# Swapping side chains on a minibinder against an acetyltransferase

Our target was an acetyltransferase, or possibly one domain of it. The site was a mostly helical surface where leucines and a phenylalanine lay among positively charged side chains.

Here is the target: MTMDAKGPAEGIHRAGRPLRVRLRSALLLLPAWYLPSSSLRVAFHRLRGAKVSKSAEVGYSVIIDNLYPEKVVIADSATVSARTTILAHDESFAYTGRGAQVIAETRIEQGAFVGVHCVILPGVTIGSRAIVGAGSVVTRDVPPDTVVAGVPARPVTSARRAPPTA

And here is the 72-residue minibinder we started from: SEKEAAIKKLQQEKKDFEKEVEMVLGQKEEYKEDLSSEKDKKILEAGLDIFEALAQGVIDIFEEAIEAVKSQ

All structures and binding outcomes here were computed, and none was measured in an assay.

## E20K

We began with E20K in the binder's first helix, where the glutamate formed salt bridges with target R20 and R24. When this swap entered the starting design, predicted binding declined. No reliable bound arrangement emerged, plausibly because lysine put a positive charge beside those arginines.

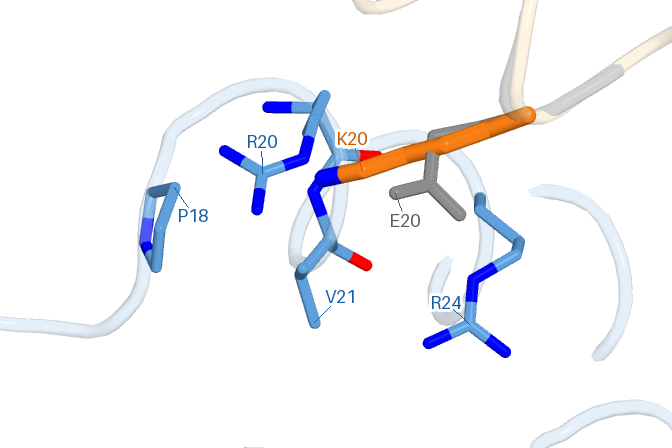
E20K overlaid on the earlier pose near target R20 and R24, with the old side chain gray, the new one orange and target residues blue. Throughout, dashed lines are the polar contacts of just the one model drawn; the text follows the consensus of the predictions, so the two can differ.

## L44F

Next we looked at L44F in the second helix, where the leucine rested against the target's own F44. The prediction was much stronger binding, and this became the best design so far. The new ring reached target L40, A43, F44 and L47. Covering that hydrophobic patch apparently outweighed a lost contact between binder V24 and target L28.

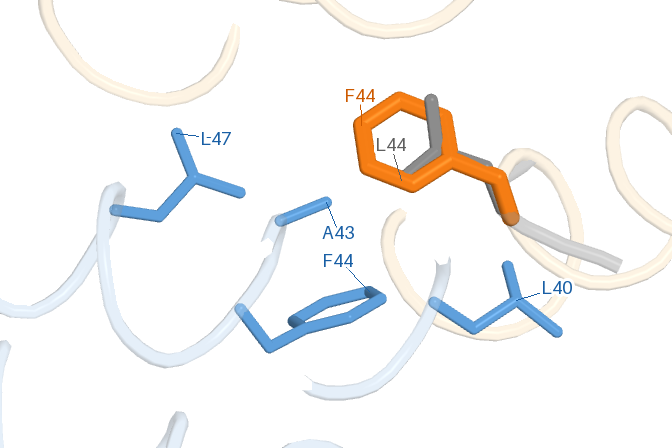
Binder L44F with target L40, A43, F44 and L47.

## D16Y

D16Y replaced a first-helix aspartate lying against target R20. This mutant was predicted to bind far worse than the best design so far. Tyrosine still touched R20, so contacts alone did not explain the drop, though losing a negative charge near arginine may have mattered.

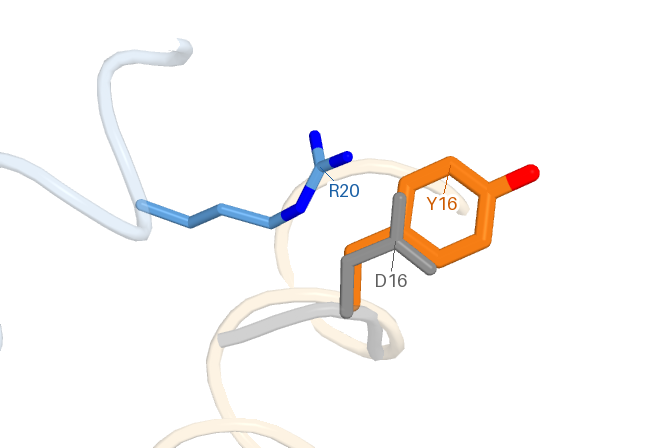
D16Y beside target R20.

## G47S, L48I and F51D

These swaps shared the second helix, where G47 grazed target F44, L48 leaned on it, and F51 met target L27 and L28. When they went in together, predicted binding fell sharply. The mutant had no dependable pose. Pressing a charged aspartate against leucines was a plausible cause, but no swap was tested alone.

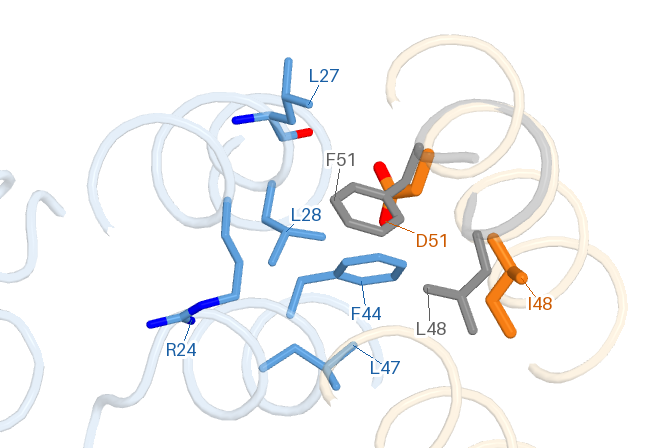
F51D and L48I overlaid on the earlier pose near target L27, L28 and F44.

## E20T

With E20T we returned to the binder glutamate that paired with target R20 and R24. The computed verdict was weaker binding. Threonine touched R24 but formed no salt bridge. Contacts shifted elsewhere, including a new bridge from binder D34 to target R46, but both mutants at this position suggested that its negative charge mattered.

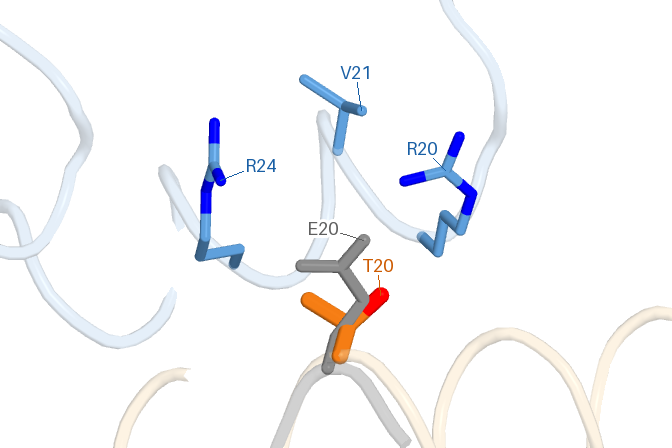
E20T with target R20, V21 and R24.

## F17Y

F17Y added a hydroxyl to a first-helix ring that sat against target L23 and L27. The mutant was expected to bind far worse, and it could not be placed with confidence. Perhaps the hydroxyl faced nonpolar surroundings with no hydrogen-bond partner.

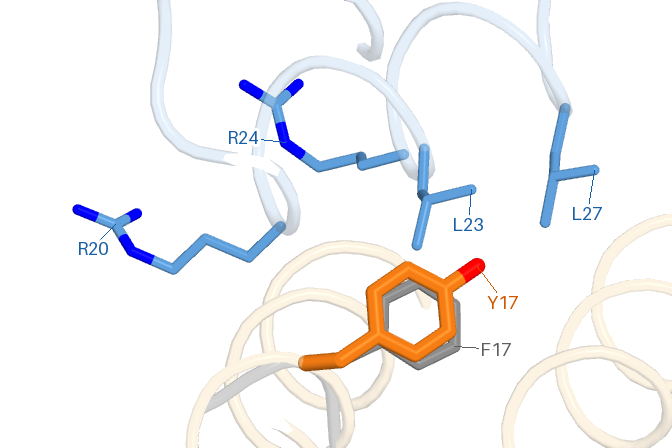
F17Y overlaid on the earlier pose near target R20, L23, R24 and L27.

## Y31P, F44L and G47S

Before these swaps, binder Y31 touched target A43, R46 and L47, binder F44 covered the hydrophobic patch, and binder G47 skimmed target F44. With all three introduced, modelled binding dropped steeply, leaving no trustworthy pose. Proline may have disrupted the first helix, and F44L undid an earlier gain, though their shares could not be separated.

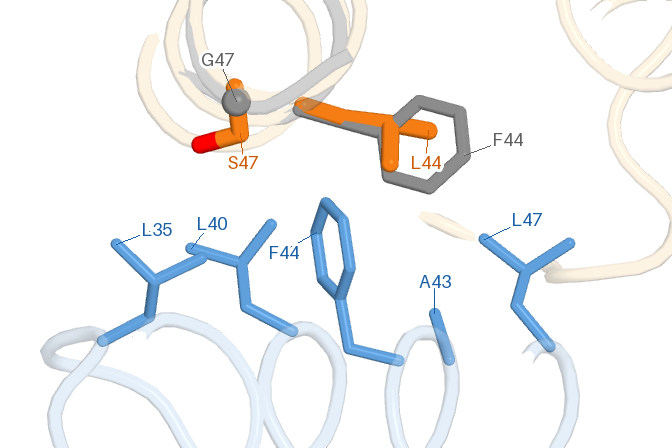
Binder F44L and G47S overlaid on the earlier pose near target L40, A43, F44 and L47.

## Q27E, L54I and A55N

We then examined Q27E in the first helix with L54I and A55N in the second. Q27 had contacted target L47, while L54 lay on target L27 and A55 just brushed it. The prediction was a large loss of binding. The pose was uncertain, so I could only suspect that added polarity near leucines, or a branched isoleucine, fitted poorly.

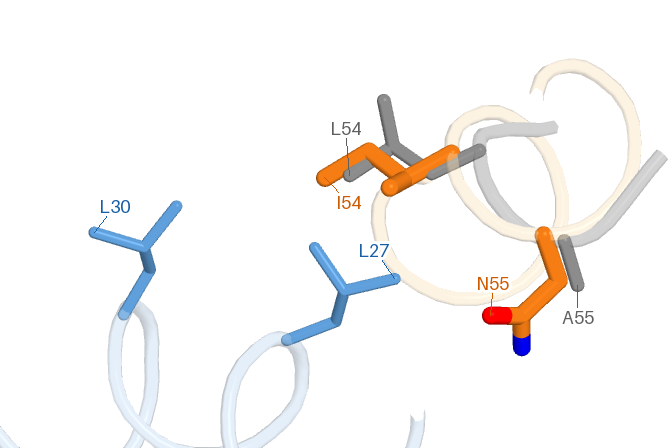
L54I and A55N with target L27 and L30.

## F17W

F17W enlarged the binder ring that met target L23 and L27. This mutant was predicted to bind better, and the swap joined L44F in the best design so far. Tryptophan kept both leucine contacts and added target R20 and R24. Its broad, largely nonpolar face probably suited leucine and arginine side chains alike.

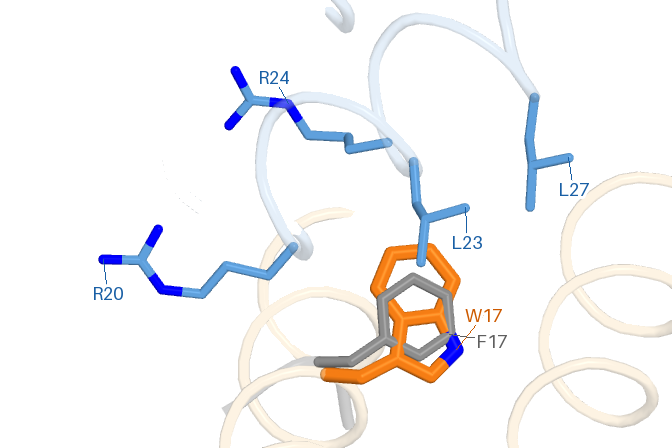
F17W with target R20, L23, R24 and L27.

## D16E, L35N and G47Y

Here binder D16 lightly touched target R20, the binder's loop residue L35 rested on target S39, and binder G47 grazed target F44. When the three swaps were made, predicted binding declined.

E16 gained a salt bridge to target R20, and Y47 reached target P31, L35 and F44. But N35 held no steady contact, binder Y31 traded target R46 and L47 for a hydrogen bond to S39, and binder D34 stopped packing against target K54. The losses may have outweighed the gains.

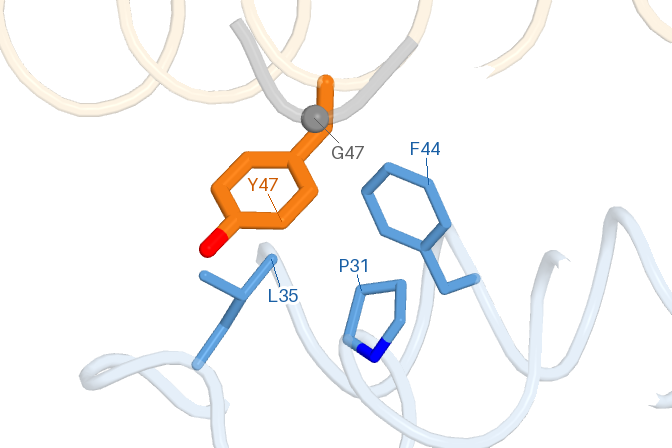
G47Y with target P31, L35 and F44.

## Y31M

We turned to Y31M, at the first-helix tyrosine touching target A43, R46 and L47. The computed result was essentially unchanged binding, so tyrosine stayed. Methionine retained R46 and L47, while binder D34 gained a salt bridge to target R46. The aromatic ring seemed dispensable.

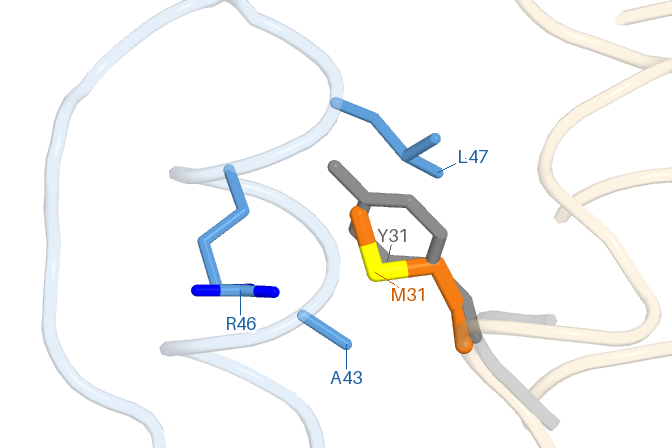
Y31M with target A43, R46 and L47.

## Y31L

Y31L replaced the same tyrosine, against the same target residues. This mutant was predicted to bind about as well as the best design so far and was not kept. Leucine also held target R46 and L47, the D34 bridge reappeared, and binder L48 reached target L47. A medium-sized hydrophobic side chain apparently sufficed.

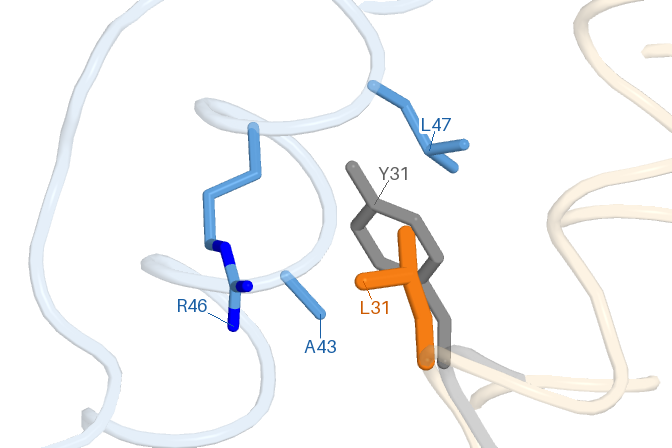
Y31L with target A43, R46 and L47.

## D40P

Early in the binder's second helix, D40 hydrogen-bonded to target S37 and touched target L40. When D40P was introduced, predicted binding fell heavily. No convincing pose remained. Proline could not supply that hydrogen bond and may also have strained the backbone.

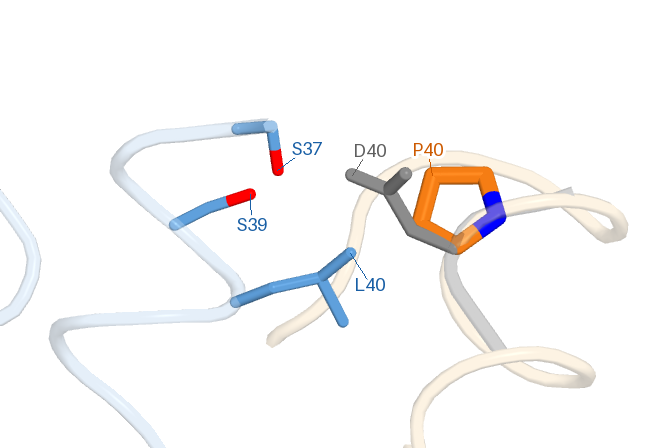
D40P with target S37, S39 and L40.

## D34E, G47S and A53K

Next came D34E, G47S and A53K. Binder D34 had a salt bridge to target K54, G47 scarcely reached target F44, and A53 had no stable target contact. The prediction was improved binding, and all three swaps were carried forward.

E34 bridged both target R46 and K54, plausibly through its longer reach. S47 settled against target F44, K53 made no steady contact, and binder F44 regained a contact with target L40. No single swap could claim the credit. Notice that G47S had also appeared in two much poorer mutants, so a combination said little about each member.

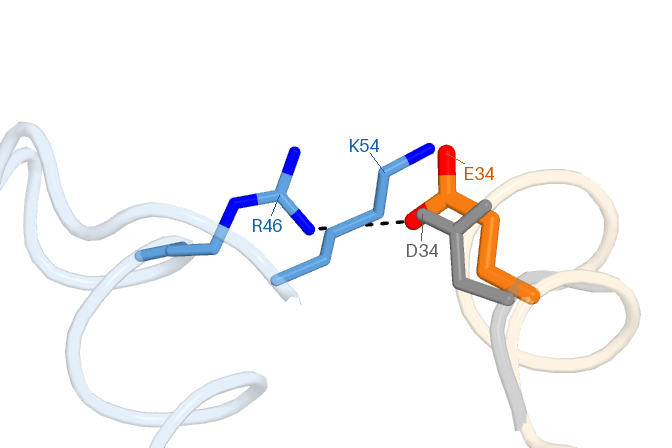
D34E with target R46 and K54.

## V58F

V58F replaced a second-helix valine that only brushed target L23 and L27. The mutant was expected to bind about equally well, so valine remained. Phenylalanine packed against both leucines, and the contacts did not reveal why that brought no gain.

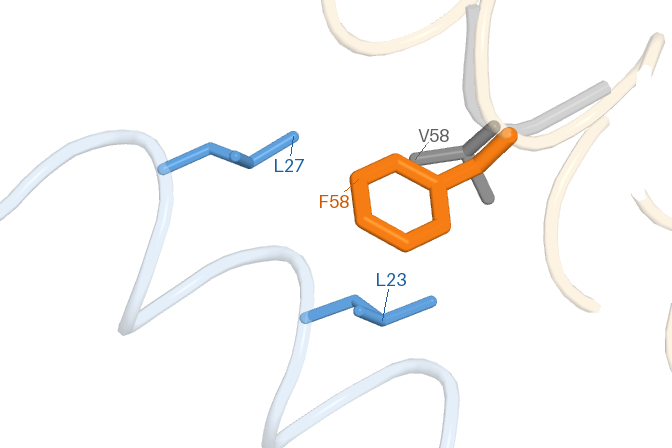
V58F with target L23 and L27.

## L35K

In the binder's loop, L35 rested on target S39. When L35K entered the best design so far, predicted binding weakened. Lysine found no lasting contact, and binder E34 lost its bridge to target R46. As with asparagine earlier, a polar side chain seemed unable to replace leucine's packing.

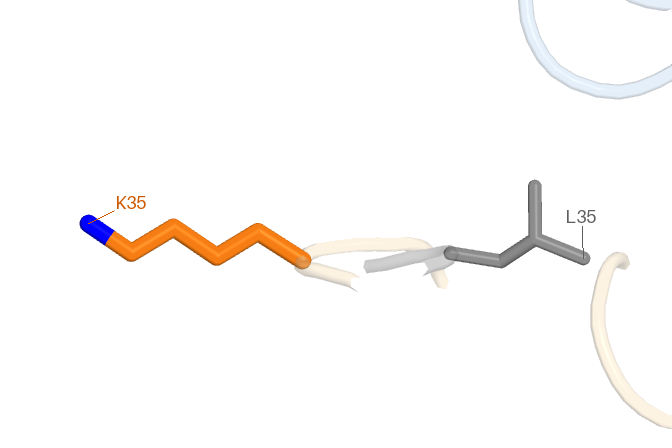
L35K, with the old binder overlaid on the new pose and no target residue near enough to draw.

## F17W, D34E, L44F, G47S and A53K together

The best design overall carried these five swaps. It had a confidently modelled interface and was predicted to bind far better than the start.

Here is its sequence: SEKEAAIKKLQQEKKDWEKEVEMVLGQKEEYKEELSSEKDKKIFEASLDIFEKLAQGVIDIFEEAIEAVKSQ

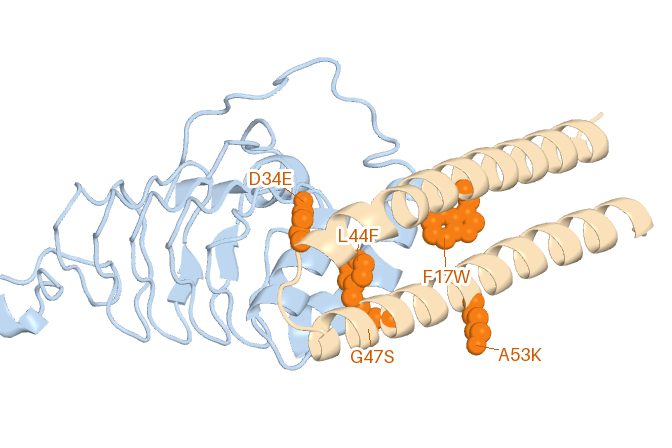
The whole final complex, with the target pale blue, the binder pale orange and side chains changed from the start as orange spheres.

So what did this target want? The predictions favored large aromatic side chains at two binder positions: phenylalanine at 44, over target L40, A43, F44 and L47, and tryptophan at 17, across target R20, L23, R24 and L27. Binder I43, L48, F51 and L54 supplied further hydrophobic packing.

They also favored acidic side chains on the binder, with E20 facing target R20 and R24, E34 facing target R46 and K54, and D40 hydrogen-bonding to target S37. The support for E34, like that for S47 and K53, came only from a combined mutant. Binder position 31 accepted tyrosine, methionine or leucine, position 35 did best with leucine, and extra bulk at 58 added nothing.

The predictions argued against removing the binder's negative charge at 16 or 20, and against tyrosine at 17, lysine at 35 or proline at 40. Proline at 31 and aspartate at 51 were also suspect, although each was seen only alongside other swaps.